The target was a HypC/HybG/HupF family hydrogenase formation chaperone from Gammaproteobacteria.

Target sequence: MCLGIPAKVISILDKENGTALVETGGVRREACVSLLSLQGKSINDLIGEWVLLHVGFAMAIIDQQEALDTLALIASLDGIDANND

Starting minibinder sequence: SDKEQILRLAQRIAEMVADFAEENGGVKESEKLLTEIIKVLKKAIKNGLSIKEAAEAVKELLDEVDDEELRDLIEELKKFLDEVIKEAKAAANQ

Modelled complex:
């Protein structure tokens, strides 16, 4: 239902359960990053990376330009919601 | 390769878990389950297991979960894993 939302990984909150603190537009929330840990790197290597969230689950690592482009697209869709649906 | 197949399996499972949490709630229990599934798959990759063996290991994990809230998710995951195992068996016979 919701679009995937880019977020930057700020810190790891629970390494055992794969919980990270992430931030989008200055708003911080918890996200599950377990899937991304499967790439053979320490979960701590995610700090500073951008991820794409679905329902609070990180589904992909994206680069900063992809994140910014996606946020700009999301903002443009919000601007047309009042008229279209 | 088996590693690539296991990575795709993990992605598909994560999508199913996230979709379930969106529809039904129980986000924290779903996160815990996904994390345990990922641990099983990490071990499968480390030990060089086949996609069939990895799927069987996840299915064994799911048999141990006793959580009424996640029951429908677990049933969906088991059905998906049975399909993965069936396809792996068919490929091995060629």
């Amino acid at each position: 239902m919701c679009l995937g939302i880019p977020a930057k990984v700020i810190s790891i909150l629970d390494k055992e359960n794969g919980t990270a603190l992430v931030e989008t537009g200055g708003v911080r929330r918890e996200a599950c990053v377990s899937l991304l840990s499967l790439q053979g790197k320490s979960i701590n290597d995610l700090i500073g990376e951008w991820v794409l969230l679905h329902v609070g689950f990180a589904m992909a690592i994206i680069d900063q330009q992809e994140a910014l482009d996606t946020l700009a697209l999301i903002a443009s869709l919000d601007g047309i919601d009042a008229n279209n649906d | 390769s088996d590693k690539e197949q296991i990575l795709r399996l993990a992605q598909r499972i994560a999508e199913m878990v996230a979709d379930f949490a969106e529809e039904n709630g129980g986000v924290k229990e779903s996160e815990k389950l996904l994390t345990e599934i990922i641990k099983v798959l990490k071990k499968a990759i480390k030990n060089g297991l086949s996609i069939k063996e990895a799927a069987e290991a996840v299915k064994e994990l799911l048999d141990e979960v006793d959580d009424e809230e996640l029951r429908d998710l677990i049933e969906e995951l088991k059905k998906f894993l049975d399909e993965v195992i069936k396809e792996a068996k068919a490929a091995a016979n060629q």

All structures and effects on binding were computed, and none has been measured experimentally.

## Variant 1

Ala18→Asn, Glu22→Pro and Thr35→Ile gave a large regression in predicted binding from the starting design. Ile35 contacted target Cys32 but lacked the threonine's hydrogen bonds to target Ser34 and the Asn17 backbone. Helix 1 lost packing against target His54, Val55, Phe57 and Met59, possibly because proline and the larger asparagine disturbed its fit.

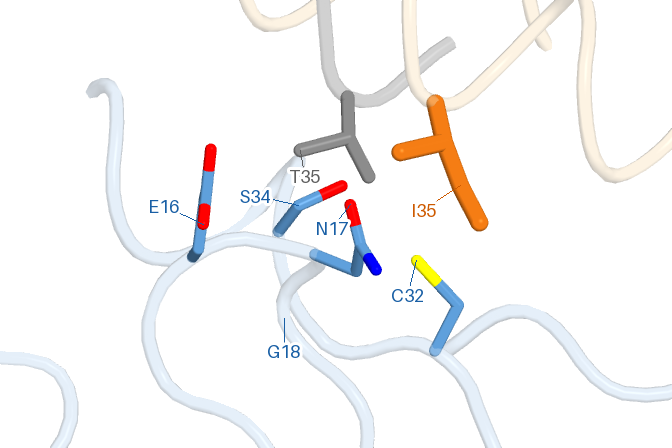
Thr35→Ile, with the old side chain gray, the new one orange, and target Glu16, Asn17, Gly18, Cys32 and Ser34 blue. Throughout, dashed lines are the polar contacts of just the one model drawn; a bond that most other predictions lack is treated as absent in the text.

## Variant 2

With Leu7→Glu, Glu31→Ser and Ile45→Lys, predicted binding was enhanced. Packing from positions 7 and 45 against target Leu38 receded, but Lys45 hydrogen-bonded to its backbone. Ser31 still met target Cys32 and Phe57, and binder Val27 now reached Phe57 too. Removing a charge beside this nonpolar patch may have helped. All three mutations were carried forward.

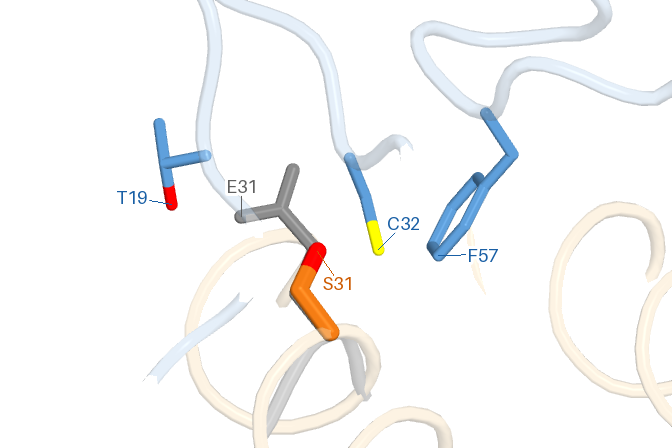
Glu31→Ser beside target Thr19, Cys32 and Phe57.

## Variant 3

Carrying Ala14→Met, Lys32→Arg and Glu36→Asp, the binder was predicted to bind far more weakly than the best design so far. Arg32 gained a hydrogen bond to target Asn17, and Met14 stayed against target Leu35 and Met59. However, binder Gln11 lost its hydrogen bond to the Met59 backbone and binder Glu15 its packing there, suggesting that the bulkier methionine displaced helix 1.

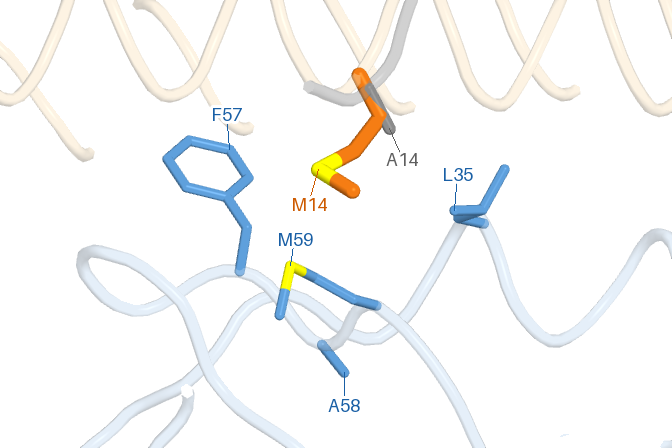
Ala14→Met near target Leu35, Phe57 and Met59.

## Variant 4

In the model, Ala10→Ile, Ser31→Leu and Ile38→Ala appeared to leave the binder much worse at binding. It could not be placed reliably on the target. Binder Ile38 had rested against target Ser34, Leu35 and Leu38, a surface that alanine was probably too short to cover.

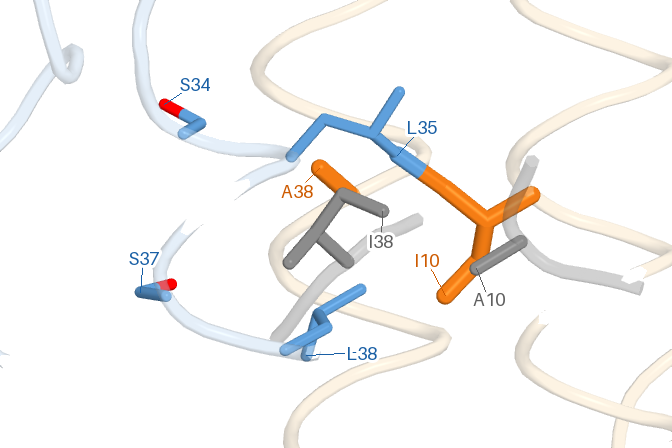
Ile38→Ala and Ala10→Ile with target Ser34, Leu35, Ser37 and Leu38.

## Variant 5

Ala10→Lys, Glu15→Leu, Ser31→Asp and Lys45→Tyr produced a large computed regression from the best design so far. The binding arrangement was uncertain. Judging from the earlier structure, Lys10 would bring a charge near target Leu35 and Leu38, and Asp31 would return one beside target Phe57, both plausibly costly to bury.

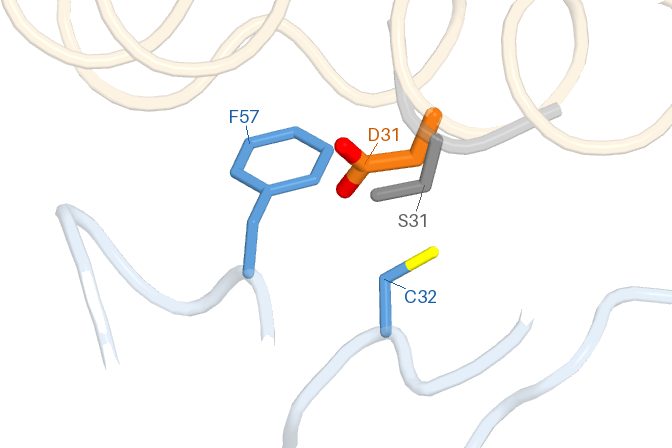
Ser31→Asp, overlaid on the earlier design's pose, with target Cys32 and Phe57.

## Variant 6

With Ala21→Gly, Glu22→Met, Ile38→Val and Lys39→Asn, modelled binding was greatly diminished. Gly21 gave up packing against target Phe57, the shorter Val38 no longer reached target Leu35, and Asn39 lost the salt bridge to target Glu16. Met22 kept the contact with target Val55. Any of the losses could have contributed.

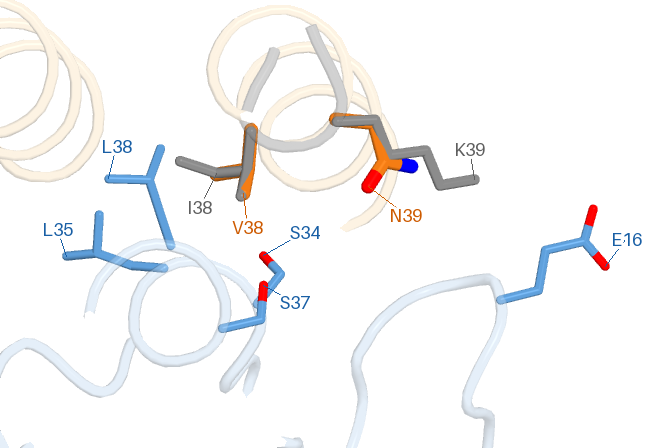
Ile38→Val and Lys39→Asn with target Glu16, Ser34, Leu35 and Leu38.

## Variant 7

A binder carrying Glu7→Arg, Ala18→Gln and Lys39→Asn was expected to be much weaker than the best design so far. Arg7 lay against target Leu38 and Gln39, and Gln18 added contact with target Val55. The salt bridge to target Glu16 and binder Gln11's hydrogen bond to target Met59 both disappeared, perhaps outweighing the extra packing.

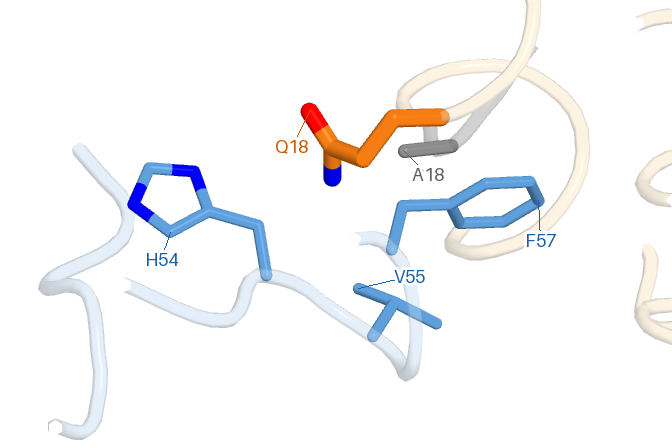
Ala18→Gln beside target His54, Val55 and Phe57.

## Variant 8

Gln11→Asn, Ser31→Arg and Leu34→Ser left the modelled binder far worse at binding the target. No dependable complex emerged. Binder Leu34 and Ser31 had both contacted target Phe57, and a small polar residue and a long charged one probably made poor partners for that ring.

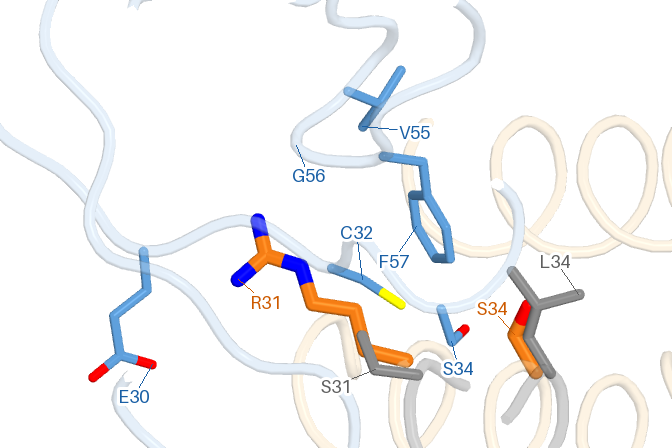
Ser31→Arg and Leu34→Ser near target Glu30, Cys32 and Phe57.

## Variant 9

Ala21→Arg, Lys32→Val and Leu41→Glu were a predicted step back from the best design so far. Arg21 still contacted target Phe57 and added a hydrogen bond to the target Val55 backbone, but binder Val27 lost its Phe57 contact. Glu41 only grazed target Leu38, where leucine had packed. The lost nonpolar contacts may have mattered more than the new bond.

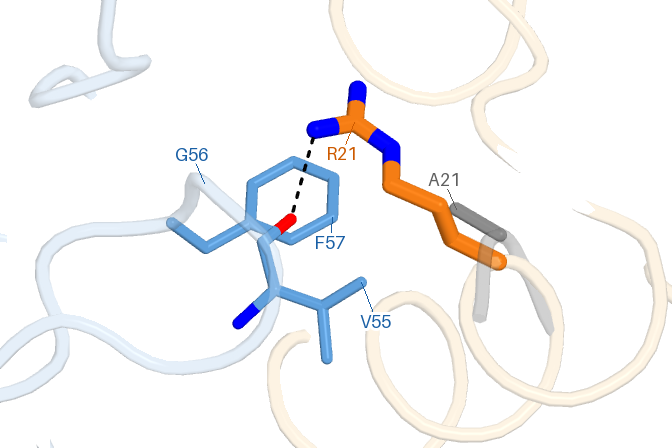
Ala21→Arg with target Val55, Gly56 and Phe57.

## Variant 10

In the mutant with Ile6→Asn, Glu7→Met, Asp19→Glu and Lys42→His, predicted binding was diminished. His42 formed hydrogen bonds to target Ser37 while staying against Leu38, and Met7 reached target Gln39. Binder positions 6 and 19 remained peripheral. These contacts did not explain the decline.

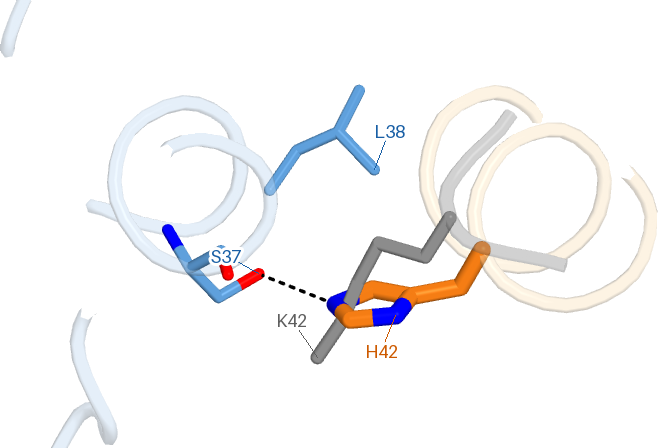
Lys42→His beside target Ser37 and Leu38.

## Variant 11

Carrying Ala10→Lys, Gln11→Gly and Ile38→Val, the binder was computed to bind far more weakly than the best design so far. Its position on the target was unresolved. Glycine removed the side chain that had bonded to target Met59 and may have destabilized helix 1, while the other mutations added charge and trimmed nonpolar surface near target Leu35 and Leu38.

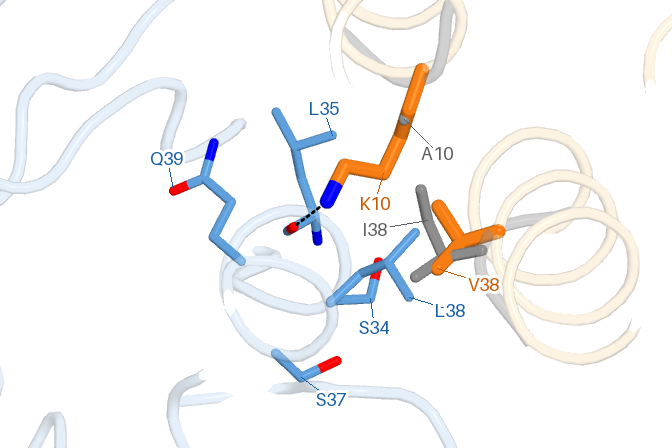
Ile38→Val and Ala10→Lys near target Ser34, Leu35 and Leu38.

## Variant 12

In the model, Glu22→Lys, Ser30→Tyr and Lys45→Arg appeared to make binding much worse. Lys22 still met target Val55, Tyr30 only brushed target Phe57, as serine had, and Arg45 kept the bond to the target Leu38 backbone while adding packing. Binder Gln11 lost its bond to target Met59, but the contacts hardly explained so large a drop.

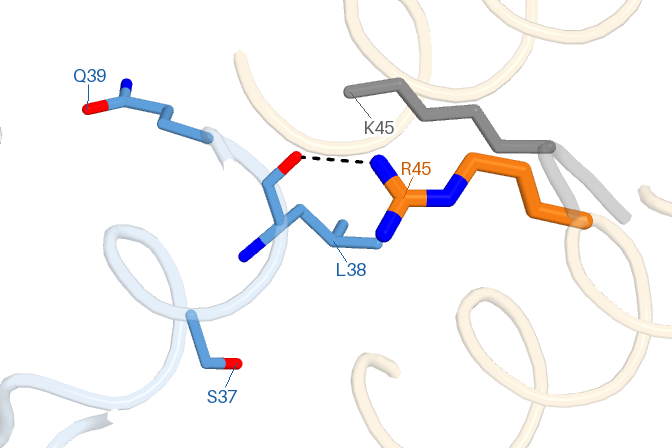
Lys45→Arg with target Ser37, Leu38 and Gln39.

## Variant 13

Glu7→Ala, Ala18→Asn and Leu34→Ile brought a large predicted regression from the best design so far. No trustworthy binding mode was found. Ala18 had fitted against target His54 and Phe57, and Leu34 against Phe57, so a larger polar residue and a differently branched one may have spoiled the fit around that ring.

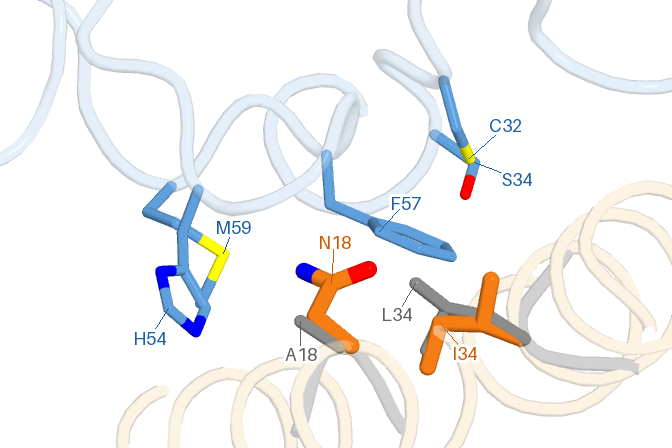
Ala18→Asn and Leu34→Ile, overlaid on the earlier design's pose, with target Cys32, His54, Phe57 and Met59.

## Variant 14

With Glu15→Met, Val27→Phe and Ile51→Leu, computed binding was enhanced. Whereas valine had reached only target Phe57, Phe27 also covered target Thr19, Glu30, Ala31 and Cys32. Met15 spanned target His54 as well as Met59, and Leu51 stayed off the interface. The broader packing probably outweighed the losses, which included binder Gln11's hydrogen bond to Met59; that glutamine now lay against target Leu35. All three mutations were kept.

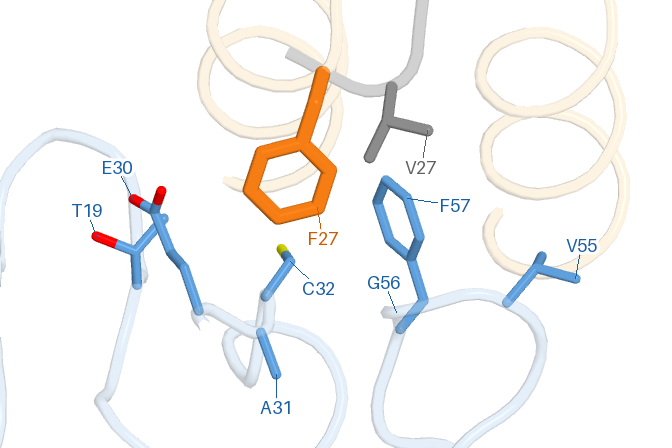
Val27→Phe with target Thr19, Glu30, Ala31, Cys32 and Phe57.

## Variant 15

Bearing Phe27→Met, Ser31→Leu and Lys32→Tyr, the binder was predicted to be weaker than the best design so far. Met27 contacted target Val55 and Phe57 but left the strand surface around target Ala31. Leu31 reached target Thr19 and Phe57, and Tyr32 lay against target Asn17, apparently without making up for the missing ring at position 27.

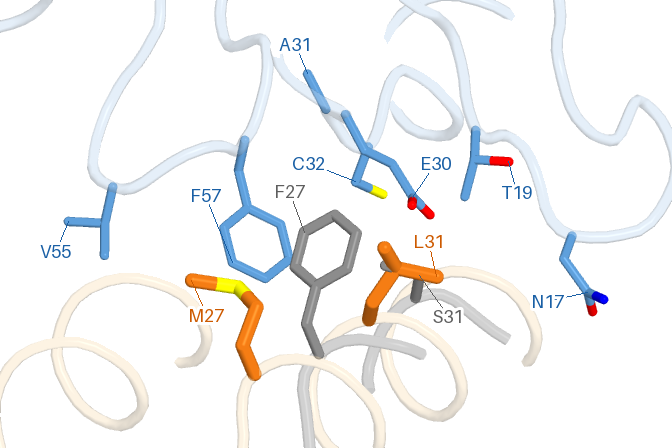
Phe27→Met and Ser31→Leu near target Thr19, Glu30, Cys32, Val55 and Phe57.

## Variant 16

Ala10→Leu, Ala18→Tyr and Lys32→Leu appeared to leave the binder far poorer at binding in the model. The complex was too uncertain to assign contacts. Ala18 had sat directly against target Phe57 and Ala10 close to target Leu35 and Leu38, so large replacements may have held helix 1 away.

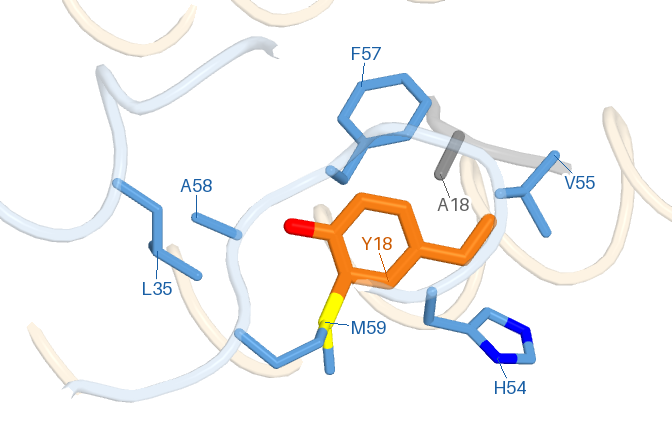
Ala18→Tyr with target His54, Val55, Phe57 and Met59.

## Variant 17

Ala18→Gly, Phe27→Leu and Lys45→Arg amounted to a large modelled regression from the best design so far. Gly18 barely reached target Phe57, and Leu27 retained only Phe57 among the phenylalanine's partners. Arg45 again added packing against target Leu38, which seemingly could not offset these losses.

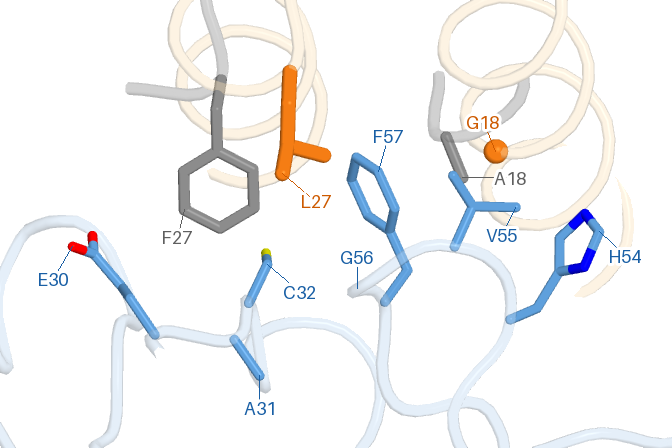
Phe27→Leu and Ala18→Gly near target Glu30, Cys32, His54 and Phe57.

## Variant 18

With Glu7→Pro, Glu22→Asn, Glu36→Arg and Leu41→Met, predicted binding was enhanced. Asn22 preserved the contact with target Val55, and Arg36 made no lasting contact. Pro7 and Met41 only skimmed target Leu38, while binder Lys42 regained its packing there. These small shifts did not clearly explain the gain. All four mutations were retained.

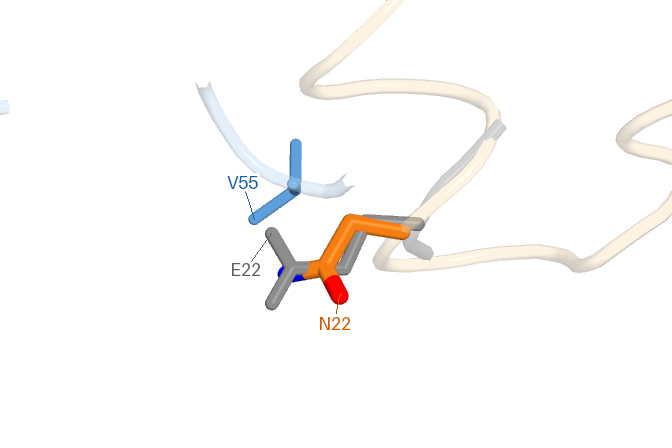
Glu22→Asn beside target Val55.

## Resulting design

Variant 18, which included the mutations of variants 2 and 14, was the best overall. It had a confidently modelled interface and was predicted to bind far better than the starting design.

Final sequence: SDKEQIPRLAQRIAMMVADFANENGGFKESSKLLTRIIKVMKKAKKNGLSLKEAAEAVKELLDEVDDEELRDLIEELKKFLDEVIKEAKAAANQ

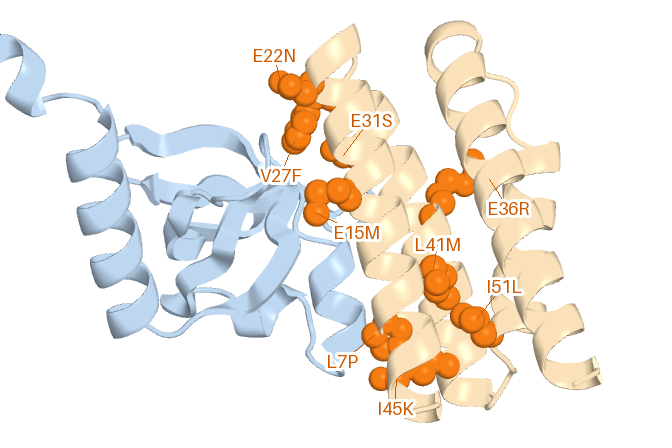
The whole final complex, with the target pale blue, the binder pale orange and side chains that differ from the start as orange spheres.

## What the predictions favored

The predictions favored two helices covering a largely nonpolar surface, although mutations always came in groups, so individual preferences remain inferences. Binder Val17, Ala18, Ala21, Phe27 and Leu34 surrounded target Phe57. An aromatic ring at binder position 27 covered the neighboring target strands better than valine, methionine or leucine, and small, neutral Ser31 suited target Cys32. Binder Ala14 and Met15 supplied small and long nonpolar side chains against target Met59, while Ile38 spanned target Leu35 and Leu38. Hydrogen bonds came from binder Thr35 to target Asn17 and Ser34, and from binder Asp19 to target His54.

The predictions disfavored every variant that enlarged binder Ala10 or Ala14, replaced Ala18 with anything larger or smaller, shortened Ile38, altered Leu34 or Thr35, or swapped Ser31 for a charged or bulky residue. Extra hydrogen bonds at the edge did not rescue such designs. The favored binder kept alanines where helix 1 approached the target closely and used larger nonpolar side chains at positions 15, 27, 34 and 38.